# Reading a Pyrin-Domain Surface: Greasy Patches in a Field of Positive Charge

How does a binder hold a surface that is oily in places and strongly charged all around? The target here is a pyrin domain-containing protein from Pomacentridae, the damselfish family. Pyrin domains are small helical modules best known for assembling signaling complexes in innate immunity.

Target: MTTPKEILLRTLEELGKEEFDKFKWYLNQEGVLEDFKSIPKSRLEDANRVNTVDQMVQINGTTNAIKVTEKVLMKMNKIELVRKISRTIKECTGK

The site lies mostly on helices. Ile66, Met74, Ile79, Val82 and Ile89 offer nonpolar surface, while Lys67, Lys71, Lys75, Arg83 and Lys90 surround it with positive charge. Glu70 and Glu80 add negative spots, and Asn77 sits in a loop with polar groups to satisfy. A binder needs greasy side chains, acidic ones and hydrogen-bonding ones, each in the right place.

The binder is a nanobody, numbered sequentially along the chain shown.

Starting binder: QVQLVESGGGLVQAGGSLRLSCAASGRTTSIAAFGWFRQAPGKEREFVAVVQYKTGSTDYAHSVKGRFTISRDNAKNTVYLQMNSLKPEDTAVYYCAVLTENEDGFFDEYWGQGTQVTVSS

The two are predicted to dock like this:
């Protein structure tokens, strides 16, 4: 059974270097994440994809990590990734 | 719940143009993005274009950049796909989709039934 952290990791692995850097930039922004704590730049600037998933879950919890990932990917126009993560999460939480 | 109806498909010669429309109805206040997808016989459904509802930001599949233009009319909850310089490879059933943001902050997707586009050589 695939865990939420594994789903998030696979999602970030679909991003190239430049896209991943932009994703991390969004995680640091205020206001976009009203009910989600922004992640300090010091925790992100050298983080790889595994570290980033761990930071998202540690700081905000699994459910909010999923929500922010979908929201950020929408802002980046990564619609196929949003659809993929949404379907995968529904399959896992429905089990 | 969002219902989608596509129109504007048909038969056109290579090099020609078509404009697809898709009207959304129902619970449309939560729409975050409109999208166009297509599925050729024997192939998987593939992304064509997306437009964000609020900002109007767009993106396209590489294969259609410069030839296709997505646009929207938020007052009518309608999205359009202007398809120019059509090639036989563009032959497919074209689907309209929307992504909605629900109250829990997750996204749901809704699909139209599709409209056939056939490009003859």
């Amino acid at each position: 059974m695939t865990t939420p952290k594994e789903i998030l990791l696979r999602t970030l692995e679909e991003l190239g270097k430049e896209e991943f850097d932009k994703f991390k930039w969004y995680l640091n922004q205020e206001g976009v994440l009203e009910d989600f704590k922004s992640i300090p730049k010091s925790r992100l600037e050298d983080a790889n994809r595994v570290n980033t998933v761990d930071q998202m879950v540690q700081i905000n919890g699994t459910t909010n990590a999923i929500k922010v990932t979908e929201k950020v990917l929408m802002k980046m126009n990564k619609i196929e990734l949003v659809r993929k993560i949404s379907r995968t999460i529904k399959e896992c939480t429905g089990k | 719940q969002v219902q989608l109806v596509e129109s504007g498909g048909g038969l056109v010669q290579a090099g020609g143009s078509l404009r697809l429309s898709c009207a959304a109805s129902g619970r449309t206040t939560s729409i975050a993005a409109f999208g166009w997808f297509r599925q050729a016989p024997g192939k998987e459904r593939e992304f064509v274009a997306v437009v964000q509802y609020k900002t109007g930001s767009t993106d396209y599949a590489h294969s259609v950049k410069g030839r296709f233009t997505i646009s929207r009319d938020n007052a009518k909850n309608t999205v359009y796909l202007q398809m120019n310089s059509l090639k036989p490879e563009d032959t497919a059933v074209y689907y309209c989709a929307v992504l909605t943001e629900n109250e829990d902050g997750f996204f749901d997707e809704y699909w139209g039934q599709g409209t056939q586009v056939t490009v003859s050589s």

In its modelled pose, CDR3 does much of the work. Leu99 touches the target's Val82, Phe106 covers Thr63, Ile66 and Lys67, and Phe107 reaches Glu70, Met74 and Val82. Binder acids Glu101, Asp108 and Glu109 pair with Lys71, Lys90 and Arg83/Arg87. In CDR2, Gln52 and Ser57 hydrogen-bond to Asn77.

Every structure and every verdict below is computed, not measured, so whether any of these designs really binds remains unknown.

## Val50Leu + Leu99Lys + Asp108Thr

What happens when CDR2 gains a slightly larger nonpolar residue at 50, while CDR3 takes a lysine at 99 and a threonine at 108?

This mutant ranks lower than the starting design, which remains the running best. Leu50 adds Asn77 to the old contact with Ile79, and Lys99 touches Met74 and Ile79 as well as Val82. Against that, Thr108 has no steady contact where Asp108 paired with Lys90, and Glu109 loses Arg87. One plausible reason is charge: the mutations add a positive group and remove a negative one opposite a largely positive surface. The three effects cannot be separated.

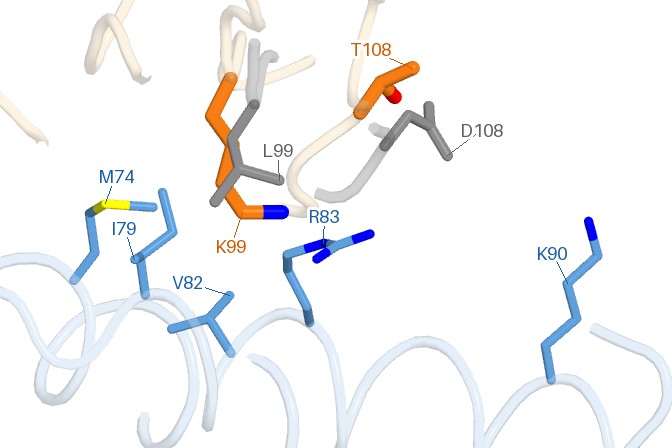
Close-up of Leu99Lys and Asp108Thr, old side chains gray and new ones orange, with target residues Met74, Ile79, Val82, Arg83 and Lys90 in blue. The close-ups each come from a single predicted structure, whose polar contacts are dashed; some don't hold up in repeat predictions, and the text doesn't count them.

## Glu109Tyr

Can an aromatic residue stand in for an acid at CDR3 position 109?

By the score, the mutant is level with the running best, which is kept. Glu109 forms salt bridges with the target's Arg83 and Arg87. Tyr109 gives up both, but hydrogen-bonds to the backbone of Ile79 and packs against Val82 and Arg83. Elsewhere, Asp108 loses its salt bridge with Lys90, and the backbone of Phe107 loses its hydrogen bond to Ser86. The new aromatic and polar contacts may offset the lost charge pairs.

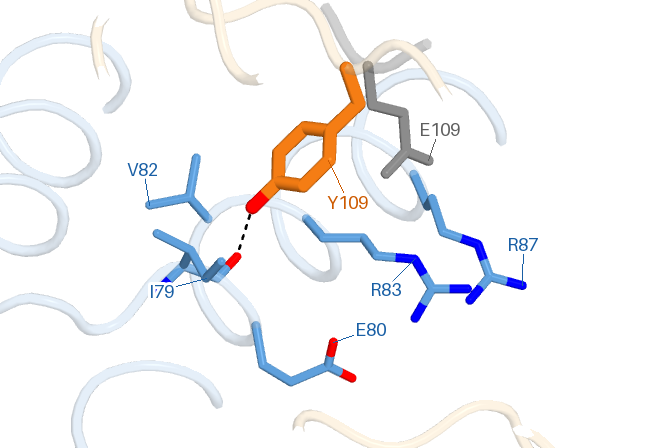
Close-up of Glu109Tyr with target residues Ile79, Glu80, Val82, Arg83 and Arg87.

## Thr28Leu

Position 28, in CDR1, has no steady contact with the target. Does replacing its polar threonine with leucine matter?

The calculation favors the mutant, and Thr28Leu is carried forward in the new running best. Leu28 does not touch the target steadily either. The only listed change is at binder residue Leu99, which now packs on Arg83. The contacts do not really explain the gain.

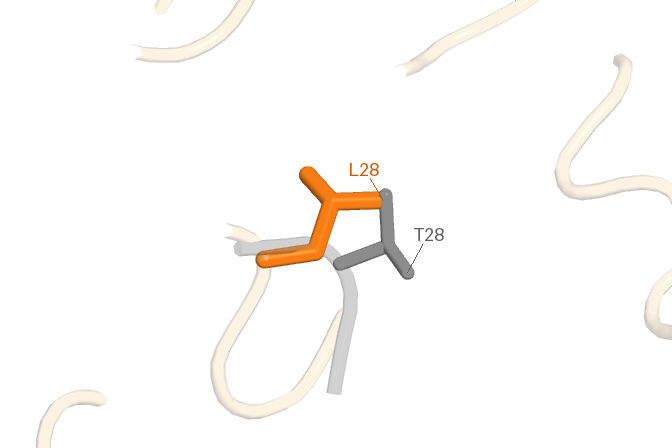
Close-up of Thr28Leu, with the old binder laid onto the new pose; no target residue is close enough to be drawn.

## Phe106Tyr

Tyrosine is phenylalanine plus a hydroxyl group. Is that a harmless change at CDR3 position 106?

Here the mutant comes out behind in the prediction, and the running best stands. Phe106 packs on Thr63, Ile66 and Lys67; Tyr106 keeps Lys67, gains Ile89 and loses the other two. Around it, Phe47 gains Ile79, but Gln52 loses that same residue, the backbone of Thr58 drops its hydrogen bond to Asn77, and binder Arg45 sits close to the like-charged Arg83. Lost nonpolar contact with Ile66 may be part of the cost.

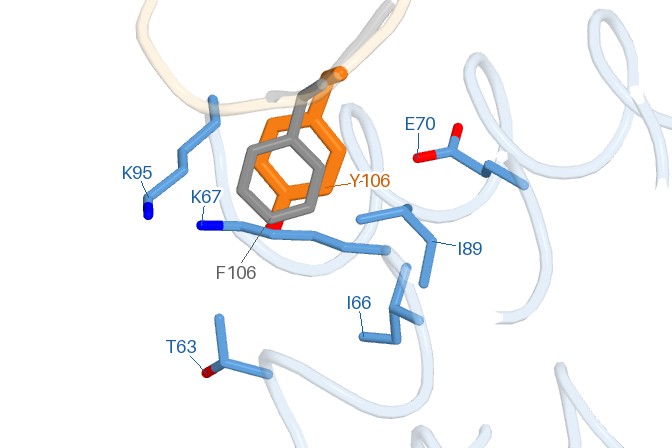
Close-up of Phe106Tyr with target residues Thr63, Ile66, Lys67, Glu70, Ile89 and Lys95.

## Ser57Ala + Asp59Trp + Glu109Ala

Suppose two CDR2 residues that only graze Asn77 become alanine and tryptophan, and the acid at 109 becomes alanine as well. What survives?

The mutant is far inferior by the score, so the running best is unchanged. Glu109 had salt bridges with Arg83 and Arg87, which alanine cannot form. Beyond that, little can be read: the model does not settle on a trustworthy arrangement of the two proteins, so there are no new contacts to compare. Nor can the blame be divided among the three mutations.

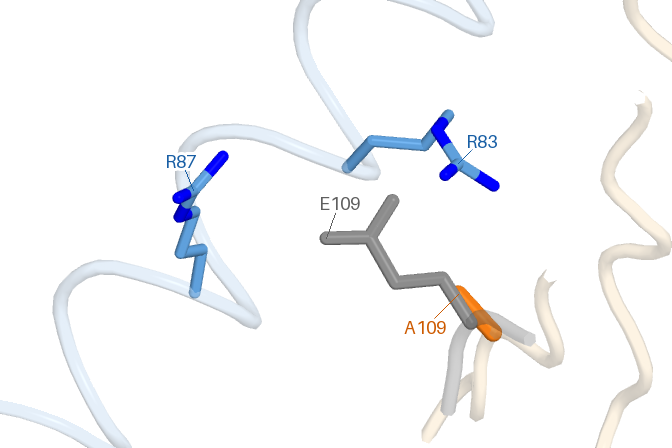
Close-up of Glu109Ala with target residues Arg83 and Arg87.

## Leu99Phe + Phe106Val + Phe107Trp

Three neighboring nonpolar CDR3 residues are resized at once: one grows into phenylalanine, one shrinks to valine, and one becomes tryptophan. Does the greasy surface welcome the exchange?

It ranks lower, and the running best holds its place. Phe99 adds Ile79 to the contact with Arg83. Trp107 trades Glu70 for Ile79 and Ser86 while keeping Met74 and Val82, and its backbone keeps Lys90 but not Ser86 as a hydrogen-bond partner. Val106, however, leaves Thr63, Ile66 and Lys67 and merely grazes Lys95. The smaller side chain at 106 may leave nonpolar surface uncovered, though no single mutation can be held responsible.

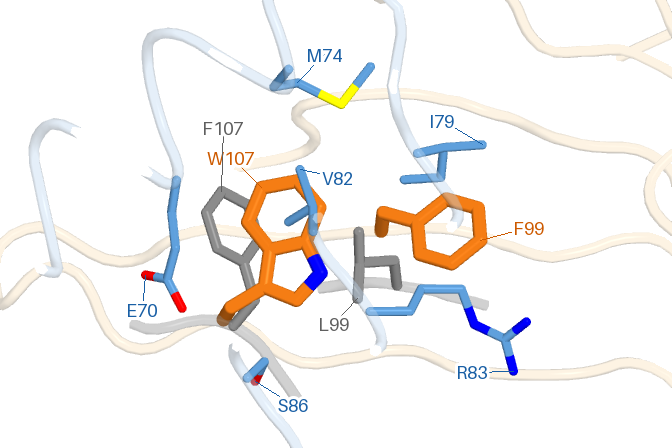
Close-up of Leu99Phe and Phe107Trp with target residues Glu70, Met74, Ile79, Val82, Arg83 and Ser86.

## Gln52Leu + Asp108Ser + Glu109Asp

What if CDR2 position 52 turns from polar to greasy, Asp108 loses its charge, and Glu109 keeps its charge on a shorter side chain?

This one is disfavored by the calculation and is not carried forward. The side chain of Gln52 hydrogen-bonds to the backbone of Met74 and to Asn77; Leu52 retains only the packing on Ile79. Ser108 grazes Ser86 instead of pairing with Lys90. Asp109, by contrast, keeps both arginine salt bridges. Losing polar partners and a charge pair could explain the drop, but the mutations came together.

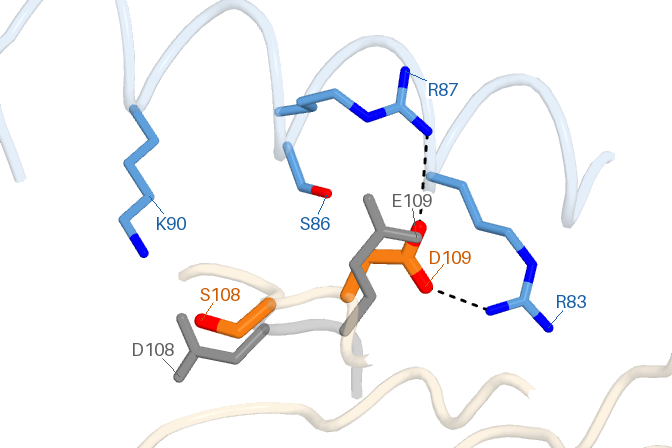
Close-up of Asp108Ser and Glu109Asp with target residues Arg83, Ser86, Arg87 and Lys90.

## Thr58Val + Leu99Gly + Phe107Trp

Tryptophan returns at 107, now beside a glycine at 99 and a valine at CDR2 position 58. How does this combination fare?

It falls far behind in the prediction, leaving the running best as it was. Trp107 makes broad contact with Met74, Ile79, Val82, Arg83 and Ser86, yet Gly99 has no steady contact where Leu99 packed on Arg83. The backbone of residue 58 no longer hydrogen-bonds to Asn77, and Glu109 loses Arg87. Glycine has no side chain to pack, which may contribute, but the combination hides each mutation's share.

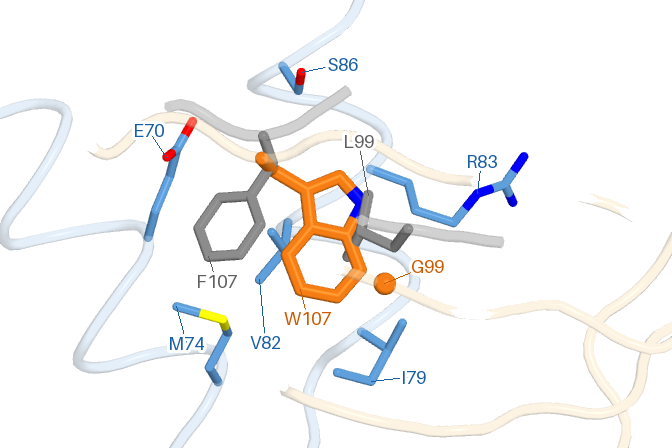
Close-up of Leu99Gly and Phe107Trp with target residues Glu70, Met74, Ile79, Val82, Arg83 and Ser86.

## Leu99Phe + Phe106Tyr + Glu109Val

Two mutations seen before, Leu99Phe and Phe106Tyr, now meet a third that removes the acid at 109. Do they behave differently in this company?

The trio is superior by the score, and all three mutations join Thr28Leu in the running best. Phe99 packs on Met74, Ile79, Val82 and Arg83, where Leu99 reached only Arg83. Tyr106 this time keeps Ile66 and Lys67 and adds Ile89, losing Thr63. Val109 only skims Arg83, so both salt bridges are gone. Wider nonpolar contact may outweigh that loss, though the gain belongs to the set and not to any one member.

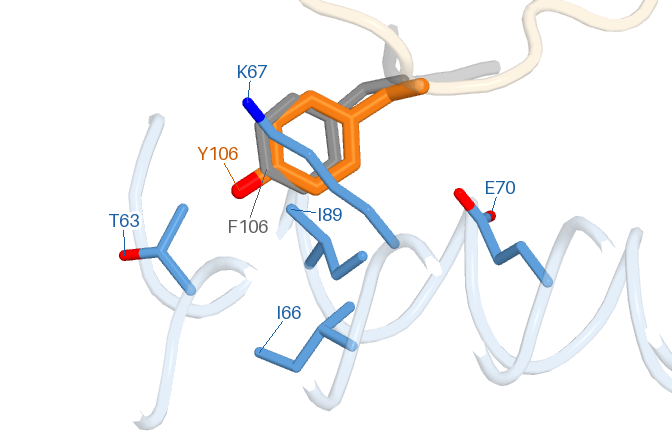
Close-up of Phe106Tyr with target residues Thr63, Ile66, Lys67, Glu70 and Ile89.

## Asp108Glu

In the current pose, Asp108 only grazes Lys90. Would a longer acid do more?

The ranking hardly moves, and the running best keeps its aspartate. Glu108 does form a salt bridge with Lys90, as opposite charges allow. The predicted benefit is nil all the same, perhaps because a charge pair here adds little overall.

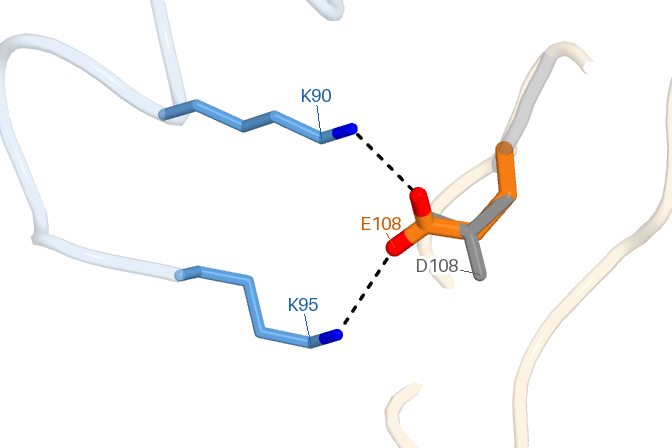
Close-up of Asp108Glu with target residues Lys90 and Lys95.

## Tyr106Asn

How much does the aromatic ring at 106 matter now?

The mutant neither gains nor loses appreciably in the prediction, and Tyr106 stays. Tyr106 packs on Ile66, Lys67 and Ile89. Asn106 abandons all three, but packs on Glu70 and hydrogen-bonds to it. A polar partner for Glu70 may make up for the lost ring contacts.

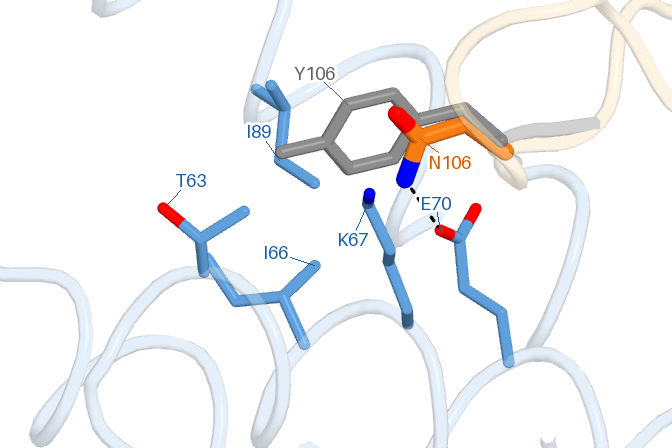
Close-up of Tyr106Asn with target residues Thr63, Ile66, Lys67, Glu70 and Ile89.

## Gly105Leu

Glycine 105, in CDR3, lies lightly against Lys67 and Glu70. What does a real side chain find there?

By the score the result is a tie, so the running best remains. Leu105 packs on Asp35 and Phe36, target residues outside the main contact area. Its nonpolar side chain suits Phe36 better than charged Asp35, which may be why the new contact brings no clear gain.

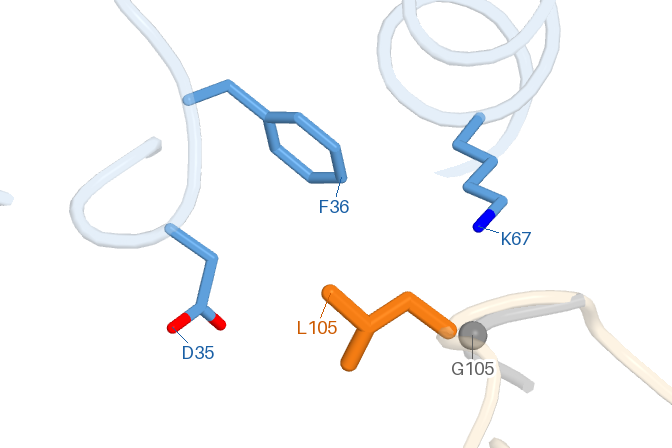
Close-up of Gly105Leu with target residues Asp35, Phe36 and Lys67.

## Ala33Trp

Ala33, in CDR1, barely meets Met74. Can the largest natural side chain make more of this spot?

The calculation strongly disfavors it, and the running best retains alanine. Yet Trp33 packs on Met74, Ile79 and Val82 and hydrogen-bonds to Asn77. In exchange, Phe99 loses Met74 and Phe37 loses Glu80. The likely problem is size: tryptophan may crowd neighbors that already serve this surface.

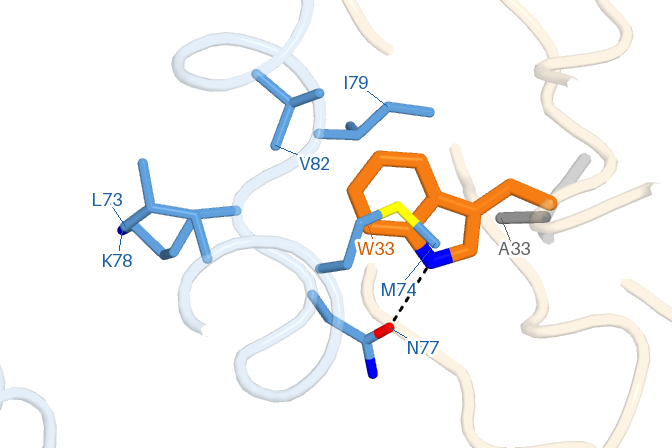
Close-up of Ala33Trp with target residues Leu73, Met74, Asn77, Lys78, Ile79 and Val82.

## Ile31Asp

CDR1 position 31 holds an isoleucine with no steady target contact. What does an acid do there?

The mutant ranks higher, and Ile31Asp enters the running best. Asp31 forms a salt bridge with the target's Lys71. In addition, the side chain of Gln52 hydrogen-bonds to the backbone of Lys75, and the backbone of Arg45 does so to Arg83; Ala32 loses Met74 and Phe37 loses Glu80. Negative charge facing a lysine is the simplest explanation.

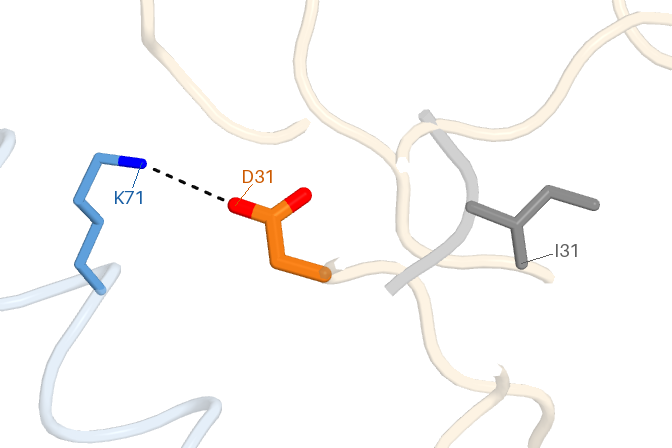
Close-up of Ile31Asp, with the old binder laid onto the new pose and target residue Lys71 drawn.

## Phe99Leu

Phe99 arrived as one of three mutations. Does the running best need it, or will the original leucine do?

The two come out about even, and phenylalanine is kept. Leu99 still packs on Met74, Ile79 and Val82, losing only Arg83, which Val109 now contacts. Both side chains are nonpolar and cover much the same greasy patch, a fair reason for the tie.

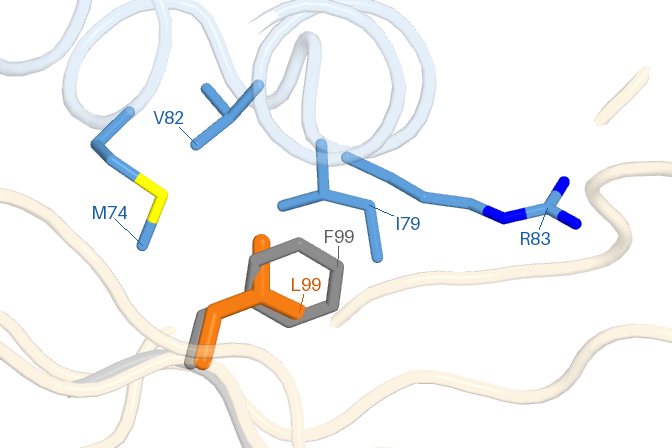
Close-up of Phe99Leu with target residues Met74, Ile79, Val82 and Arg83.

## Phe107Asn

The backbone of Phe107 hydrogen-bonds to Glu70 and Ser86 while its side chain packs on Glu70, Lys71, Met74 and Val82. What if only the side chain's character changes, to polar asparagine?

The mutant is inferior by the score, and the running best keeps Phe107. Both backbone hydrogen bonds survive, but packing on Lys71 and Met74 disappears. Since this mutation stands alone, the loss can be tied to the side chain: a small polar group probably covers the nonpolar surface less well.

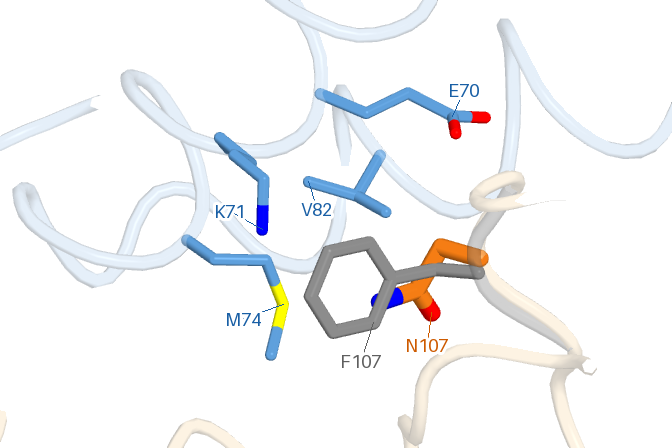
Close-up of Phe107Asn with target residues Glu70, Lys71, Met74 and Val82.

## Ala33Leu

Position 33 again: is leucine, smaller than tryptophan, a better fit?

It comes out behind in the prediction, so alanine stays in the running best. Leu33 packs firmly on Met74 and Ile79, which Ala33 only grazed, but Phe107 loses Val82. As with tryptophan, the extra bulk seems to buy local contact at a neighbor's expense.

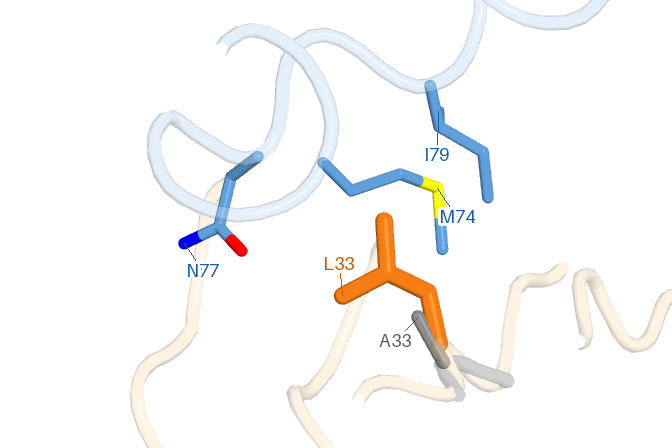
Close-up of Ala33Leu with target residues Met74, Asn77 and Ile79.

## Asp104Asn

Asp104, in CDR3, hydrogen-bonds to Lys67 through its backbone. Does its side-chain charge count?

Removing the charge leaves the ranking essentially unchanged, and aspartate is retained. Asn104 makes the same backbone hydrogen bond to Lys67. That contact does not rely on the side chain, which fits the flat result.

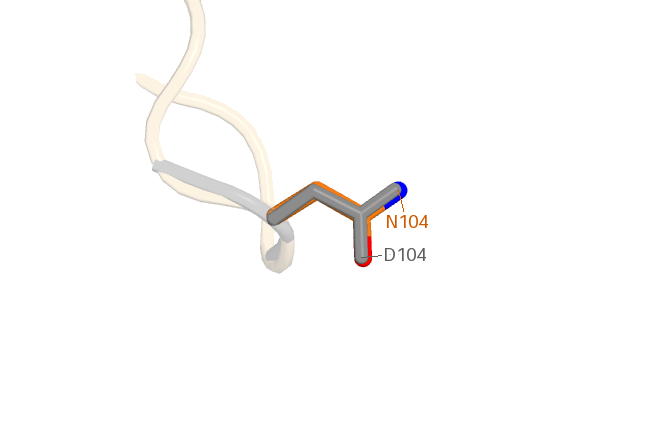
Close-up of Asp104Asn; no target residue is close enough to be drawn.

## Asp31Thr + Thr58Ala + Tyr106Arg

Finally for position 106, an arginine, combined with threonine at 31 and alanine at 58. Can one new charge replace another?

This mutant is on a par with the running best by the score and does not displace it. Thr31 only brushes Met74, so the salt bridge with Lys71 is lost. Arg106 keeps Ile66 and Lys67, swaps Ile89 for Glu70, and forms a salt bridge with that acid. Ala58 grazes Asn77 as Thr58 did, while Phe107 loses Val82 and its backbone hydrogen bond to Ser86. One charge pair may be compensating for another, but the grouping prevents a firm assignment.

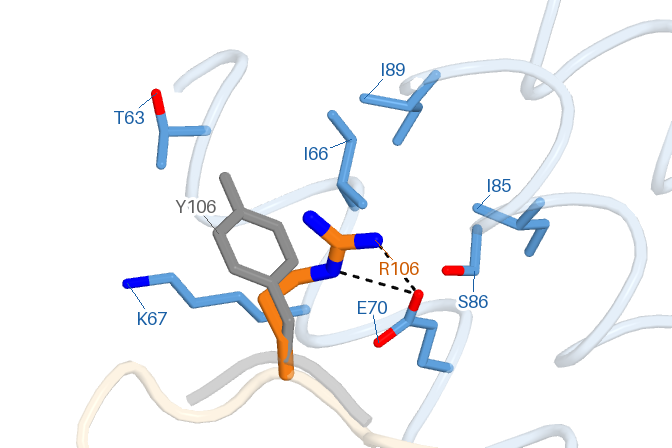
Close-up of Tyr106Arg with target residues Thr63, Ile66, Lys67, Glu70, Ile85, Ser86 and Ile89.

## The best design

The overall best is the running best that carries Thr28Leu, Ile31Asp, Leu99Phe, Phe106Tyr and Glu109Val. It ranks far higher than the starting design, and its modelled interface is confident.

Final binder: QVQLVESGGGLVQAGGSLRLSCAASGRLTSDAAFGWFRQAPGKEREFVAVVQYKTGSTDYAHSVKGRFTISRDNAKNTVYLQMNSLKPEDTAVYYCAVFTENEDGYFDVYWGQGTQVTVSS

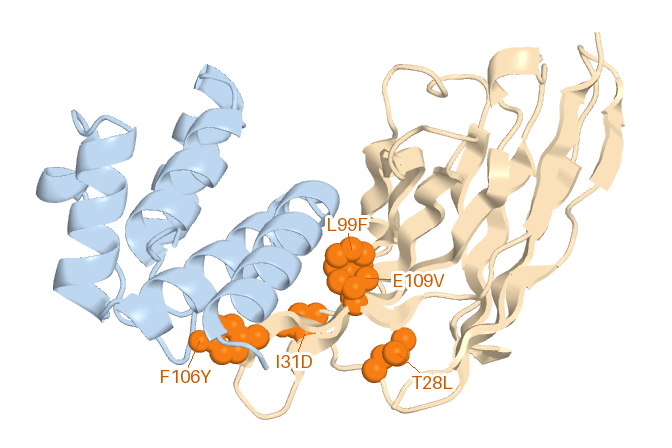
The whole final complex, target pale blue and binder pale orange, with the side chains that differ from the start shown as orange spheres.

## What this target wants from a binder

The predictions favor a nonpolar center in CDR3. Position 107 has the clearest case: phenylalanine covers Met74 and Val82, asparagine alone does worse, and tryptophan appears only in losing combinations. Position 99 wants a nonpolar side chain over Met74, Ile79 and Val82; phenylalanine and leucine score alike, while lysine and glycine appear only in mutants that fall behind, never alone.

Around that center, acids suit the lysines, but not every charge pair pays. Aspartate at 31, facing Lys71, helps on its own, though a later combination matches the score without it. Glu101 also pairs with Lys71 and is never tested. At 108, recovering the Lys90 salt bridge changes nothing, and at 109 tyrosine equals glutamate, while valine belongs to a winning set.

In CDR2, a side chain that can hydrogen-bond at 52 looks worth keeping for Met74, Lys75 and Asn77, although leucine there was tried only alongside other mutations. Position 106 is adaptable: its best choice depends on its surroundings, and nonpolar, polar or charged contacts can all serve.

What to avoid most clearly is bulk at 33, where both larger side chains gain contacts and still lose ground. More contact is not automatically better: a new side chain must add to its neighbors' work, not displace it. Thr28Leu adds a caution, since it helps in the prediction without touching the target, for reasons the contacts do not show.